The target is a CoA pyrophosphatase from Actinomycetota.

Target sequence: MARARGGHQHIPRPPHVEAGHPPPWSALDNGARAVDVERVRRAVKAAPPGRPLAPTAPGAQAAAVLVPVFEEDGLARLVLTRRSTDLPSHQGQVAFPGGKVHPGETSEAGALREAHEEVGIRPEEVDVVGPLEELATVAGGFVLAPFVGVLPGRPALVPNPGEVARVFDVAFADLLEAGVYHGERWELPGVGERPMHFFDIDGETVWGATARILHDLLVVVTSSLR

Starting nanobody, numbered sequentially along the chain: QVQLQESGGGLVQAGGSLRLSCAASGNIFILLAMGWYRQAPGKERELVAGIDRGGSANYADSVKGRFTISRDNAKNTVYLQMNSLKPEDTAVYYCAVIVTGRRSPFDPSLYWGQGTQVTVSS

A model of the two together, with the target as the first chain:
């Protein structure tokens, strides 16, 4: 029996939800789905970083995540975590390693520190290729800076059990498969209409900020297909 | 974990006014947005009005110009002033809040009140 694609994450859908756009990569040739690490490096370095976001609400906090990438059997894979949860009936949310940026710390340094703390990734082993576009979280509580970091190979991770319930990895090629991604449009009080991204993969449902980062990374990687 | 205390509903004649209030308490890390939804019999729950931490508000088209949302951040309380009420405004009104939790500070959770009945007679 094949494992169910998605999971049981708590997703606070509003009462009326509209379908989003199909995945931007839906028309890819077969060759373009075979994403290796050098393709990821080139695409991330070539993509201009977006302008830093102005805070969207008073008191918005800076946060950063590491998008850890490695190559196995010629294909790029990325590392994800499922966070620990207090709610036994729900899976915790899927996230890249990361957290709040400390005062006096760069966002890149914060991403590396949190990745070491949460899953044991050694900062000196990470080749930070570049930032992805910053994003404001839904309702404006955080401005999140993602950094793509290439690891020397499949990492020997040590999850911090107080923070992380599961560590796993998925191939870029698997994220691009039909039926994995879907979009929705949500109408939220005080926020207005927002596009929401979802990936159902490896027994997890990835949504929210993590899915937005995945979506943006996949767009960056696939839009330079030659 | 988050409790919402709603008040202010009732019966009113068309053209009248009501003021709803909702106070949020409990395990709140950051209270990002507050608002009101309504559900009439046989219909889906729909957004009426919402307001973010900074006071920026959005409204359903059907209530613009008649309803005003406001919030008191010190009391974690949202208010809906409903003027020029019409029979079509008859519904159960639900307070809703968007918060972040400590374990998912980047992703919102949406909590609901018990609902309060508003009935507008013709």
């Amino acid at each position: 029996m094949a494992r169910a694609r998605g999971g049981h994450q708590h997703i606070p859908r509003p009462p009326h939800v509209e379908a989003g756009h199909p995945p931007p990569w839906s028309a890819l040739d077969n060759g373009a789905r075979a994403v290796d690490v050098e393709r990821v490096r080139r695409a991330v370095k070539a993509a201009p970083p977006g302008r830093p976001l102005a805070p969207t609400a008073p008191g918005a906090q800076a946060a950063a995540v590491l998008v850890p990438v490695f190559e196995e059997d010629g294909l790029a894979r990325l590392v994800l975590t499922r966070r620990s949860t207090d709610l036994p009936s729900h899976q915790g949310q899927v996230a890249f390693p990361g957290g709040k940026v400390h005062p006096g710390e760069t966002s890149e340094a914060g991403a590396l520190r949190e990745a070491h703390e949460e899953v044991g990734i050694r900062p000196e082993e990470v080749d930070v290729v570049g930032p992805l576009e910053e994003l404001a979280t839904v309702a404006g509580g955080f401005v999140l800076a993602p950094f793509v970091g290439v690891l020397p190979g499949r990492p020997a991770l040590v999850p911090n059990p107080g923070e992380v319930a599961r560590v796993f990895d998925v191939a870029f090629a698997d994220l691009l498969e039909a039926g994995v991604y879907h979009g929705e449009r949500w109408e939220l009080p005080g926020v207005g209409e927002r596009p929401m991204h979802f990936f159902d993969i490896d027994g997890e449902t990835v949504w929210g900020a993590t899915a937005r980062i995945l979506h943006d990374l996949l767009v960056v990687v696939t839009s330079s297909l030659r | 974990q988050v409790q919402l205390q709603e008040s202010g509903g009732g019966l009113v004649q068309a053209g009248g006014s009501l003021r709803l209030s909702c106070a949020a308490s409990g395990n709140i890390f950051i209270l990002l947005a507050m608002g009101w939804y309504r559900q009439a019999p046989g219909k889906e729950r729909e957004l009426v009005a919402g307001i973010d931490r900074g006071g920026s508000a959005n409204y359903a088209d059907s209530v613009k110009g008649r309803f005003t949302i406001s919030r008191d951040n010190a009391k974690n309380t949202v208010y809906l002033q409903m003027n020029s009420l019409k029979p079509e405004d008859t519904a159960v009104y639900y307070c809703a809040v968007i918060v972040t939790g400590r374990r998912s500070p980047f992703d919102p959770s949406l909590y609901w009140g018990q609902g309060t009945q508003v009935t507008v007679s013709s």

All structures and effects described here come from computational prediction rather than measurement, and real binding may differ.

## Mutant 1: I30E and D107S

The first mutant combines I30E and D107S, and the predicted effect is a looser hold on the target. In the starting binder, I30 of CDR1 only grazes the target's Q61, whereas D107 of CDR3 rests against W207 and hydrogen-bonds to the backbone of A209. Serine may be too short to keep these contacts, but the mutant cannot be placed reliably on the target, and the two mutations cannot be judged separately. Neither is kept.

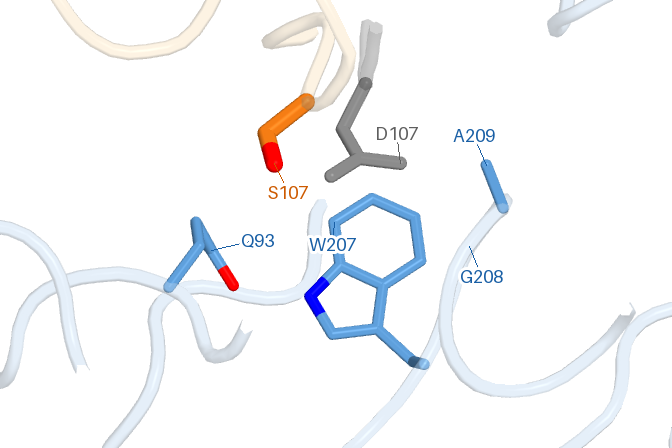
D107S beside target residues Q93, W207, G208 and A209, with the old side chain in gray, the new one in orange and the target's residues in blue. The close-ups each come from a single predicted structure, whose polar contacts are dashed; the text follows the consensus of the predictions, so the two can differ.

## Mutant 2: L110V

The binder bearing L110V is predicted to engage the target less tightly than the best design so far, still the starting sequence. L110, in CDR3, lies lightly against the target's P12, R13 and P14. No dependable binding mode emerges with valine, which is shorter and perhaps fails to reach this proline-rich stretch. Leucine stays.

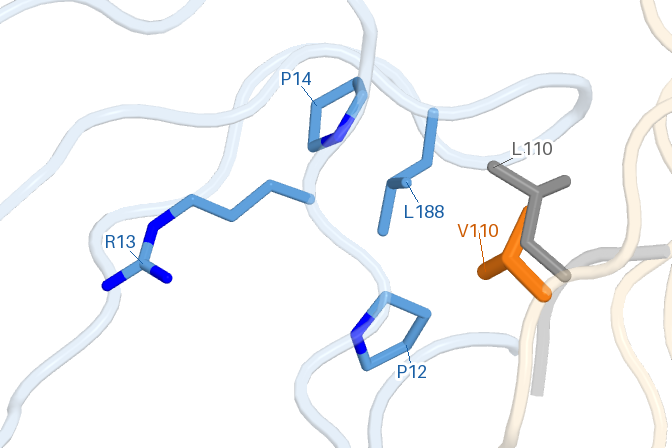
L110V with target residues P12, R13, P14 and L188.

## Mutant 3: A33M

The expected outcome of A33M is a large loss of binding. The methyl group of A33, in CDR1, just reaches the target's P189. The mutant's position is uncertain, but a plausible reading is that the proline approaches too closely to leave room for methionine. The mutation is discarded.

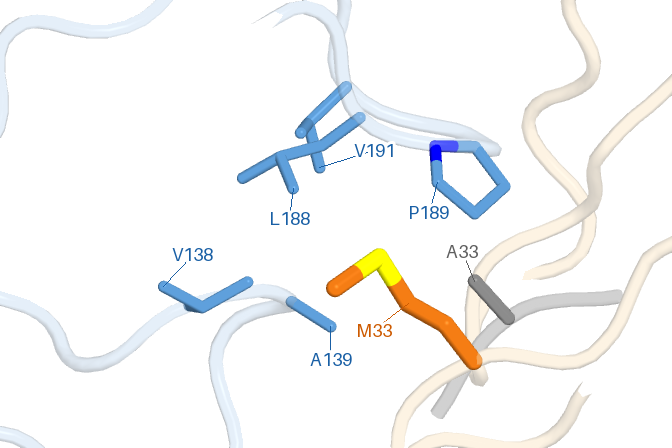
A33M with target residues V138, A139, L188, P189 and V191.

## Mutant 4: G50N and D52H

With G50N and D52H, both in CDR2, the modelled hold on the target is far looser. G50 skims the target's P189 and G190, and D52 lies against G190. Both replacements add bulk facing this loop and may crowd it, although no reliable complex is available to show which matters more. Both are dropped.

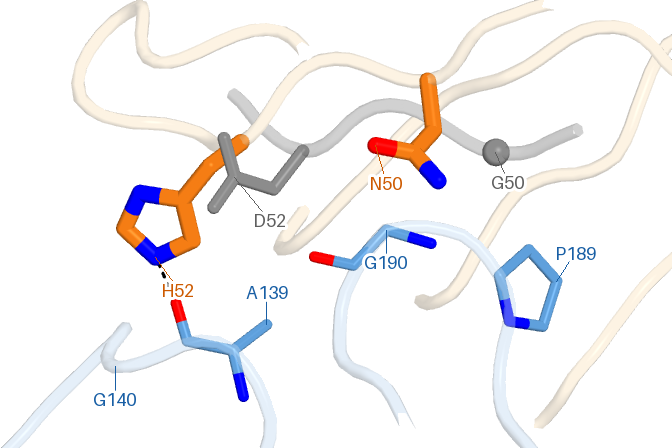
G50N and D52H with target residues A139, G140, P189 and G190.

## Mutant 5: S56L

The binder carrying S56L is expected to engage the target less tightly than the best design so far. S56, in CDR2, makes only a glancing contact with the target's G190, and the leucine mutant has no well-defined placement. So marginal a contact does not explain the loss. Serine is retained.

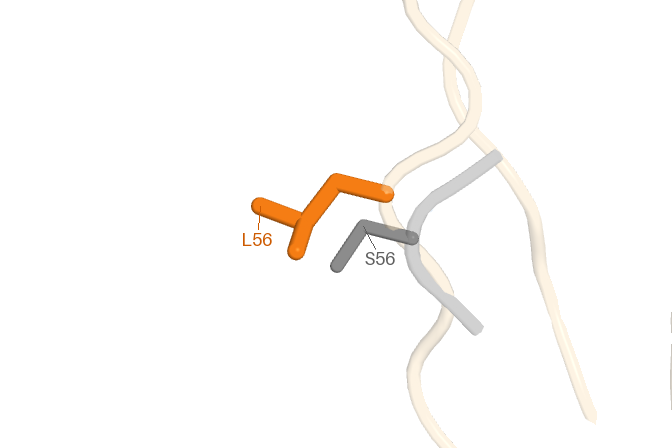
S56L, with no target residue close enough to be drawn.

## Mutant 6: F106I

The predicted outcome of F106I is a loss of binding. F106, in CDR3, occupies a largely nonpolar pocket formed by the target's A63, G99, T137, F142 and L144. Isoleucine is also hydrophobic, but it is smaller and branches near the backbone, so it probably fills the pocket less well than a flat aromatic ring. The mutant is not positioned with confidence, and F106 remains.

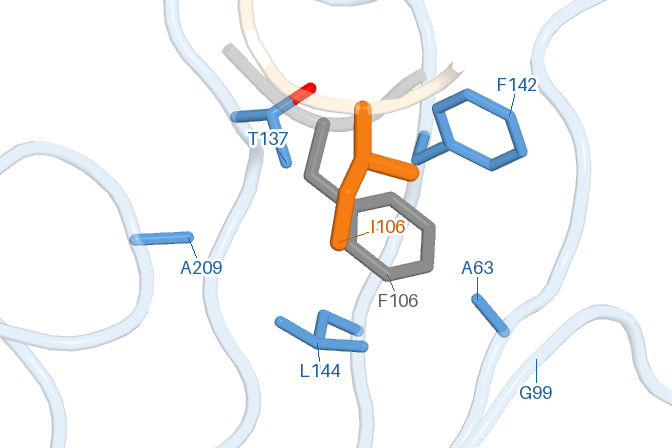
F106I among target residues A63, G99, T137, F142, L144 and A209.

## Mutant 7: D52Y

The next mutation is D52Y, and its computed effect is a looser hold. The short aspartate sits against the target's G190, while the tyrosine mutant finds no convincing arrangement. Together with the earlier mutant containing D52H, this suggests that a ring is hard to accommodate here, though loss of the negative charge could also contribute. D52 is kept.

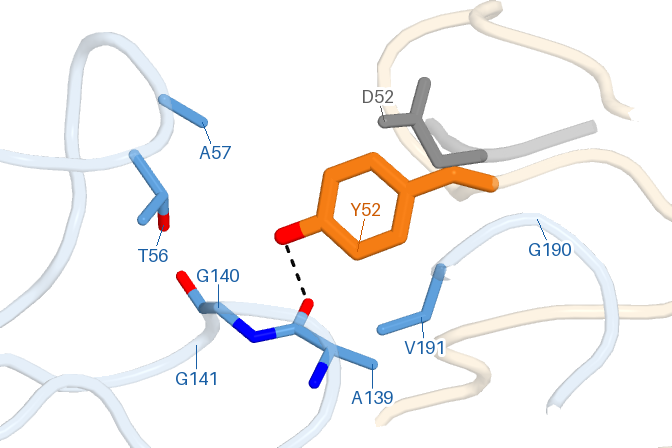
D52Y with target residues A139, G140, G141, G190 and V191.

## Mutant 8: G50L and I51F

The binder bearing G50L and I51F is predicted to engage the target far less tightly than the best design so far. Both CDR2 positions originally brush the target's P189 and G190. The mutant cannot be placed securely, and neither mutation is isolated, but this is again a large loss in which G50 acquires a side chain. Neither is carried forward.

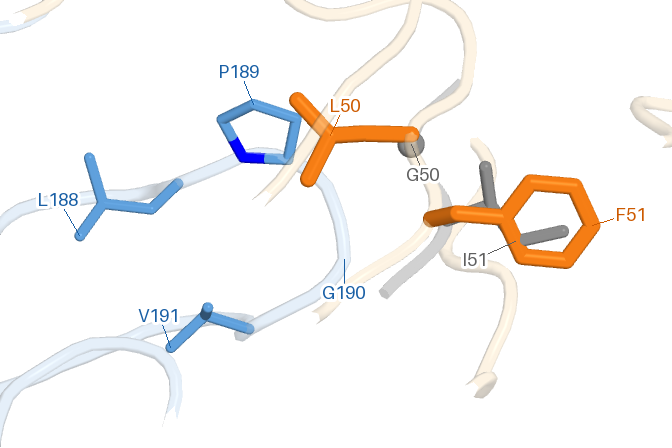
G50L and I51F, laid onto the earlier design's pose, with target residues L188, P189, G190 and V191.

## Mutant 9: I98L

The modelled outcome of I98L is a gain in binding. I98, in CDR3, sits against the target's L188 and P189, whereas leucine only grazes L188. Elsewhere, the binder's framework residue E44 gains contact with H16, while its R103 loses contact with S84 and its F106 with G99. These changes do not readily explain the gain. The I98L mutant becomes the best design so far and the basis for what follows.

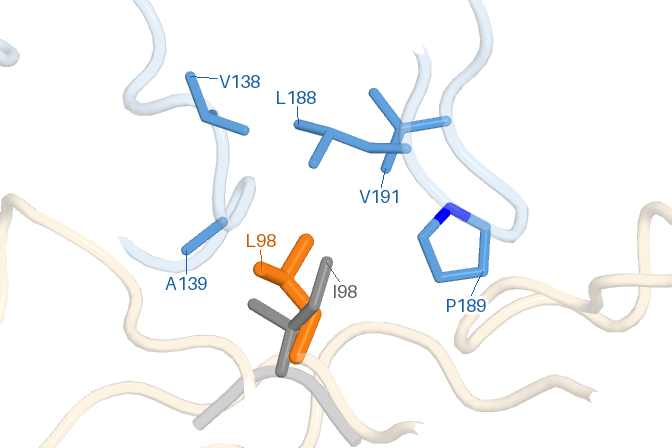
I98L with target residues V138, A139, L188, P189 and V191.

## Mutant 10: D107L

When D107L is introduced, the predicted hold becomes far looser. In the best design so far, D107 lies against the target's W207 and G208 and hydrogen-bonds to the backbone of A209. A leucine side chain can form no hydrogen bond and may leave polar backbone groups covered without a partner. This remains an inference, since the mutant has no trustworthy pose. The mutation is rejected.

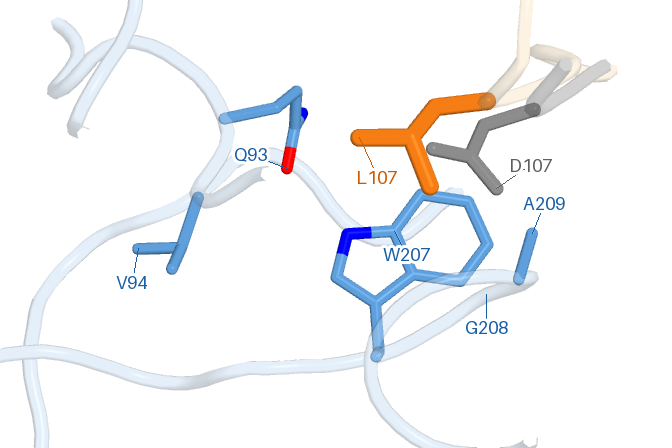
D107L with target residues Q93, V94, W207, G208 and A209.

## Mutant 11: I51V

The binder with I51V is expected to engage the target about as tightly as the best design so far. I51, in CDR2, has a faint contact with the target's G190, and valine has similarly faint ones with P189 and G190. The methylene group removed thus appears to contribute little. With no clear advantage to valine, isoleucine stays.

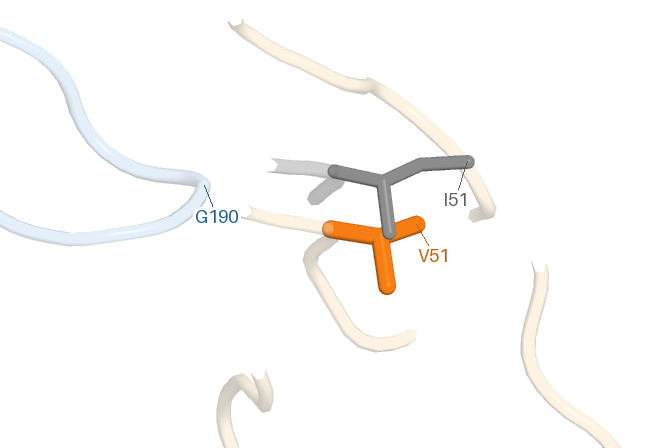
I51V with target residue G190.

## Mutant 12: G35R

The computed outcome of G35R is a large loss of binding. G35, at the end of CDR1, lies just within reach of the target's P189. No credible complex results with arginine, whose long, charged side chain probably intrudes on the space that this loop occupies. Glycine is retained.

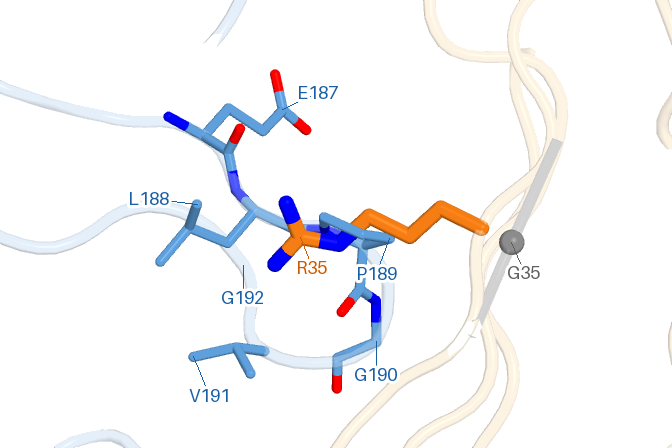
G35R, laid onto the earlier design's pose, with target residues E187, L188, P189, G190 and V191.

## Mutant 13: A33P and G50H

This mutant pairs A33P with G50H, and its predicted hold is far looser. The binder's A33 and G50 both lightly touch the target's P189, with G50 also near G190. Proline could distort the CDR1 backbone and histidine could obstruct the target loop, but the uncertain pose and the pairing leave the cause open. Both mutations are set aside.

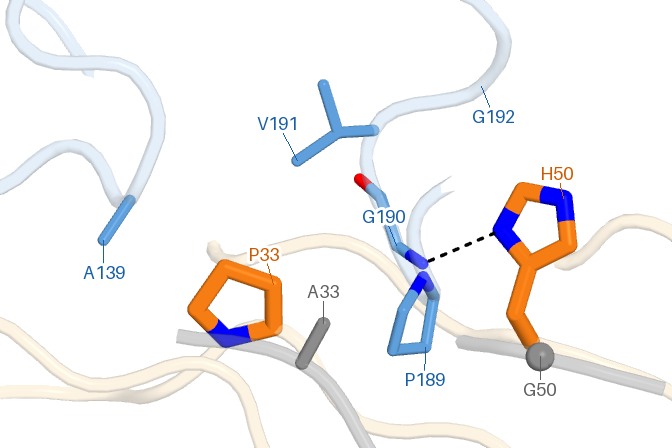
A33P and G50H with target residues A139, P189, G190, V191 and G192.

## Mutant 14: S104R

The binder bearing S104R is predicted to engage the target less tightly than the best design so far. S104, in CDR3, only brushes the target's Q93, and arginine lies more fully against it. The binder also gains contacts from L98 to L188, from F106 to V143 and from S109 to P12. The added contacts do not account for the loss, though the new positive charge may be unsuitable here. S104R is not kept.

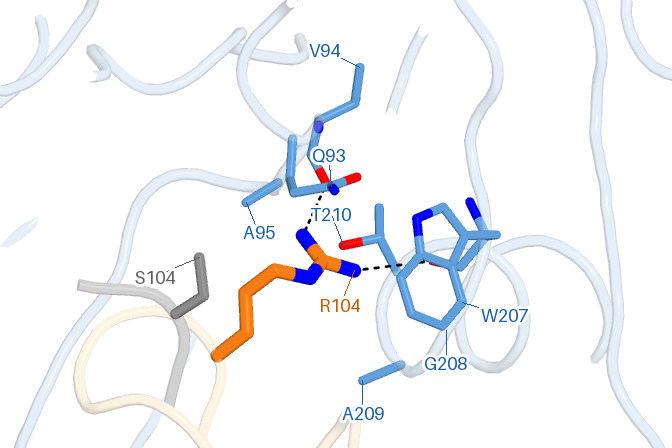
S104R with target residues Q93, V94, A95, W207 and G208.

## Mutant 15: D107H

The expected outcome of D107H is a large gain in binding. Aspartate contacts the target's W207 and G208 and hydrogen-bonds to the backbone of A209. Histidine instead lies against Q93 and W207 and hydrogen-bonds to the backbone of W207. Nearby, the binder's R103 gains a backbone hydrogen bond to R83 and a contact with T85, and its S104 settles against Q93.

Histidine plausibly suits this site because it combines a flat surface with hydrogen-bonding ability, whereas serine offers little surface and leucine no polar group. D107H joins I98L in the best design so far.

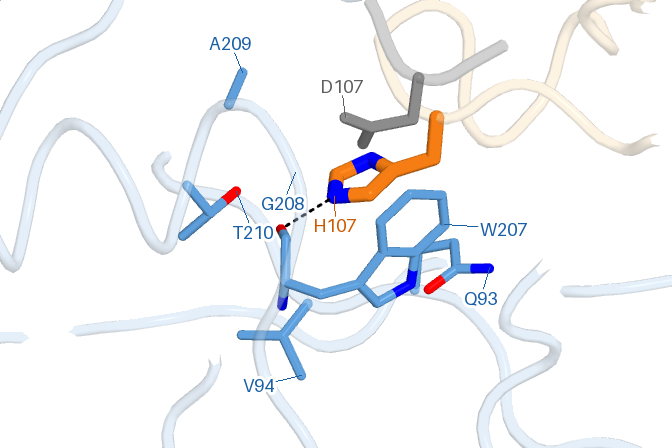
D107H with target residues Q93, V94, W207, G208 and A209.

## Mutant 16: S104E and P108W

With S104E and P108W, both in CDR3, the modelled hold on the target is tighter. P108 contacts the target's V138 and W207, and tryptophan keeps these while extending to P12, W186, L188 and M196, a broad nonpolar surface suited to an indole ring. S104 rests on Q93 alone, whereas glutamate also reaches R83 and hydrogen-bonds to the backbone of Q93. Elsewhere, the binder's R53 gains a hydrogen bond to the backbone of P58, and its R103 loses contact with T85.

The positive charge of the target's R83 might favor glutamate at 104 and would also fit the loss with arginine. The gain cannot be divided between the two mutations, and both enter the best design so far.

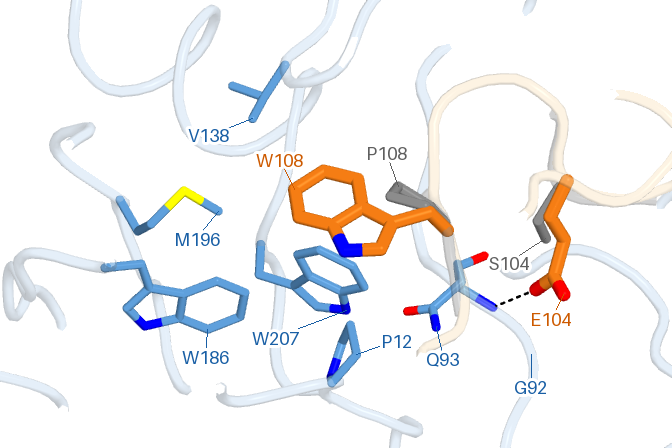
S104E and P108W with target residues P12, Q93, V138, W186, M196 and W207.

## Mutant 17: E104Q and W108V

The binder bearing E104Q and W108V is predicted to engage the target far less tightly than the best design so far. Glutamine preserves the contacts of glutamate with the target's R83 and Q93, including the hydrogen bond, while valine retains only V138 of the surface that tryptophan covers. New contacts from the binder's Y37 to P189 and from its L98 to L188 do not compensate. Loss of the indole is the likelier cause, although removal of the charge at 104 is not tested separately. Neither mutation is kept.

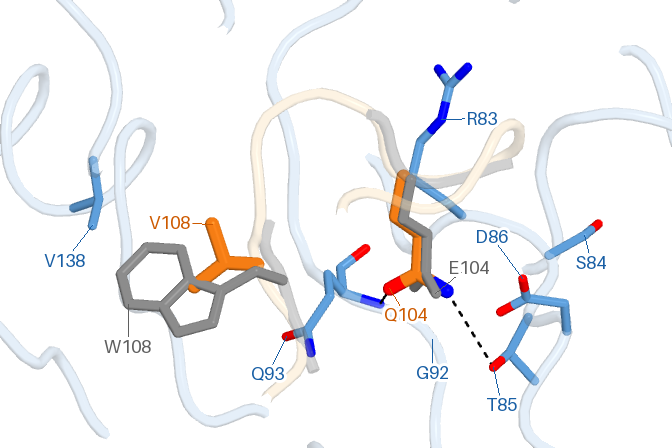
E104Q and W108V with target residues R83, S84, G92, Q93 and V138.

## The resulting design

The best design overall is mutant 16, which carries I98L, S104E, D107H and P108W, all in CDR3. It is predicted to bind far better than the starting nanobody, and its interface is modelled with confidence.

Final sequence: QVQLQESGGGLVQAGGSLRLSCAASGNIFILLAMGWYRQAPGKERELVAGIDRGGSANYADSVKGRFTISRDNAKNTVYLQMNSLKPEDTAVYYCAVLVTGRREPFHWSLYWGQGTQVTVSS

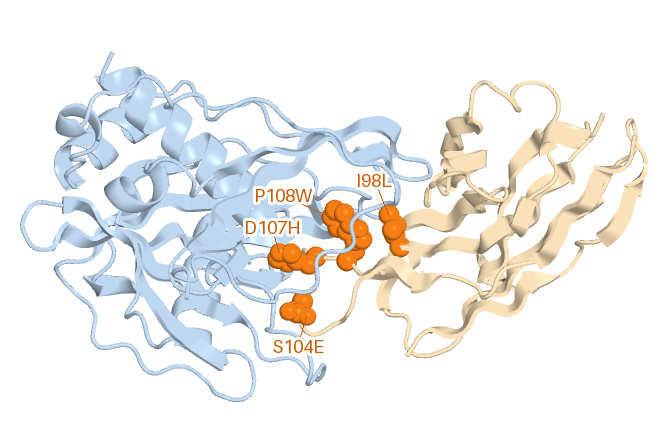
The whole final complex, with the target in pale blue, the binder in pale orange and the side chains that differ from the start as orange spheres.

## What the target asks of a binder

The predictions favor an interface carried by binder positions 103 to 108. They favor phenylalanine at 106, in the pocket lined by the target's F142 and L144, and a polar ring at 107, where histidine hydrogen-bonds to the backbone of W207. Tryptophan at 108, covering the nonpolar surface around W186 and M196, and glutamate at 104, beside R83 and Q93, are favored as a pair. The binder's R103 forms a salt bridge with D86 and its P105 rests on F142, though neither is varied. Leucine is preferred at 98 and 110.

Around the target's P189 and G190, the predictions favor keeping the binder's small residues A33, G35, G50 and D52, while position 51 accepts isoleucine or valine. The framework residues Y37, R45 and W112, also unvaried, lie against the target's P15. The changes to avoid are added bulk facing the P189 loop, leucine at 56, arginine at 104, and aliphatic side chains in place of the rings at 106 to 108.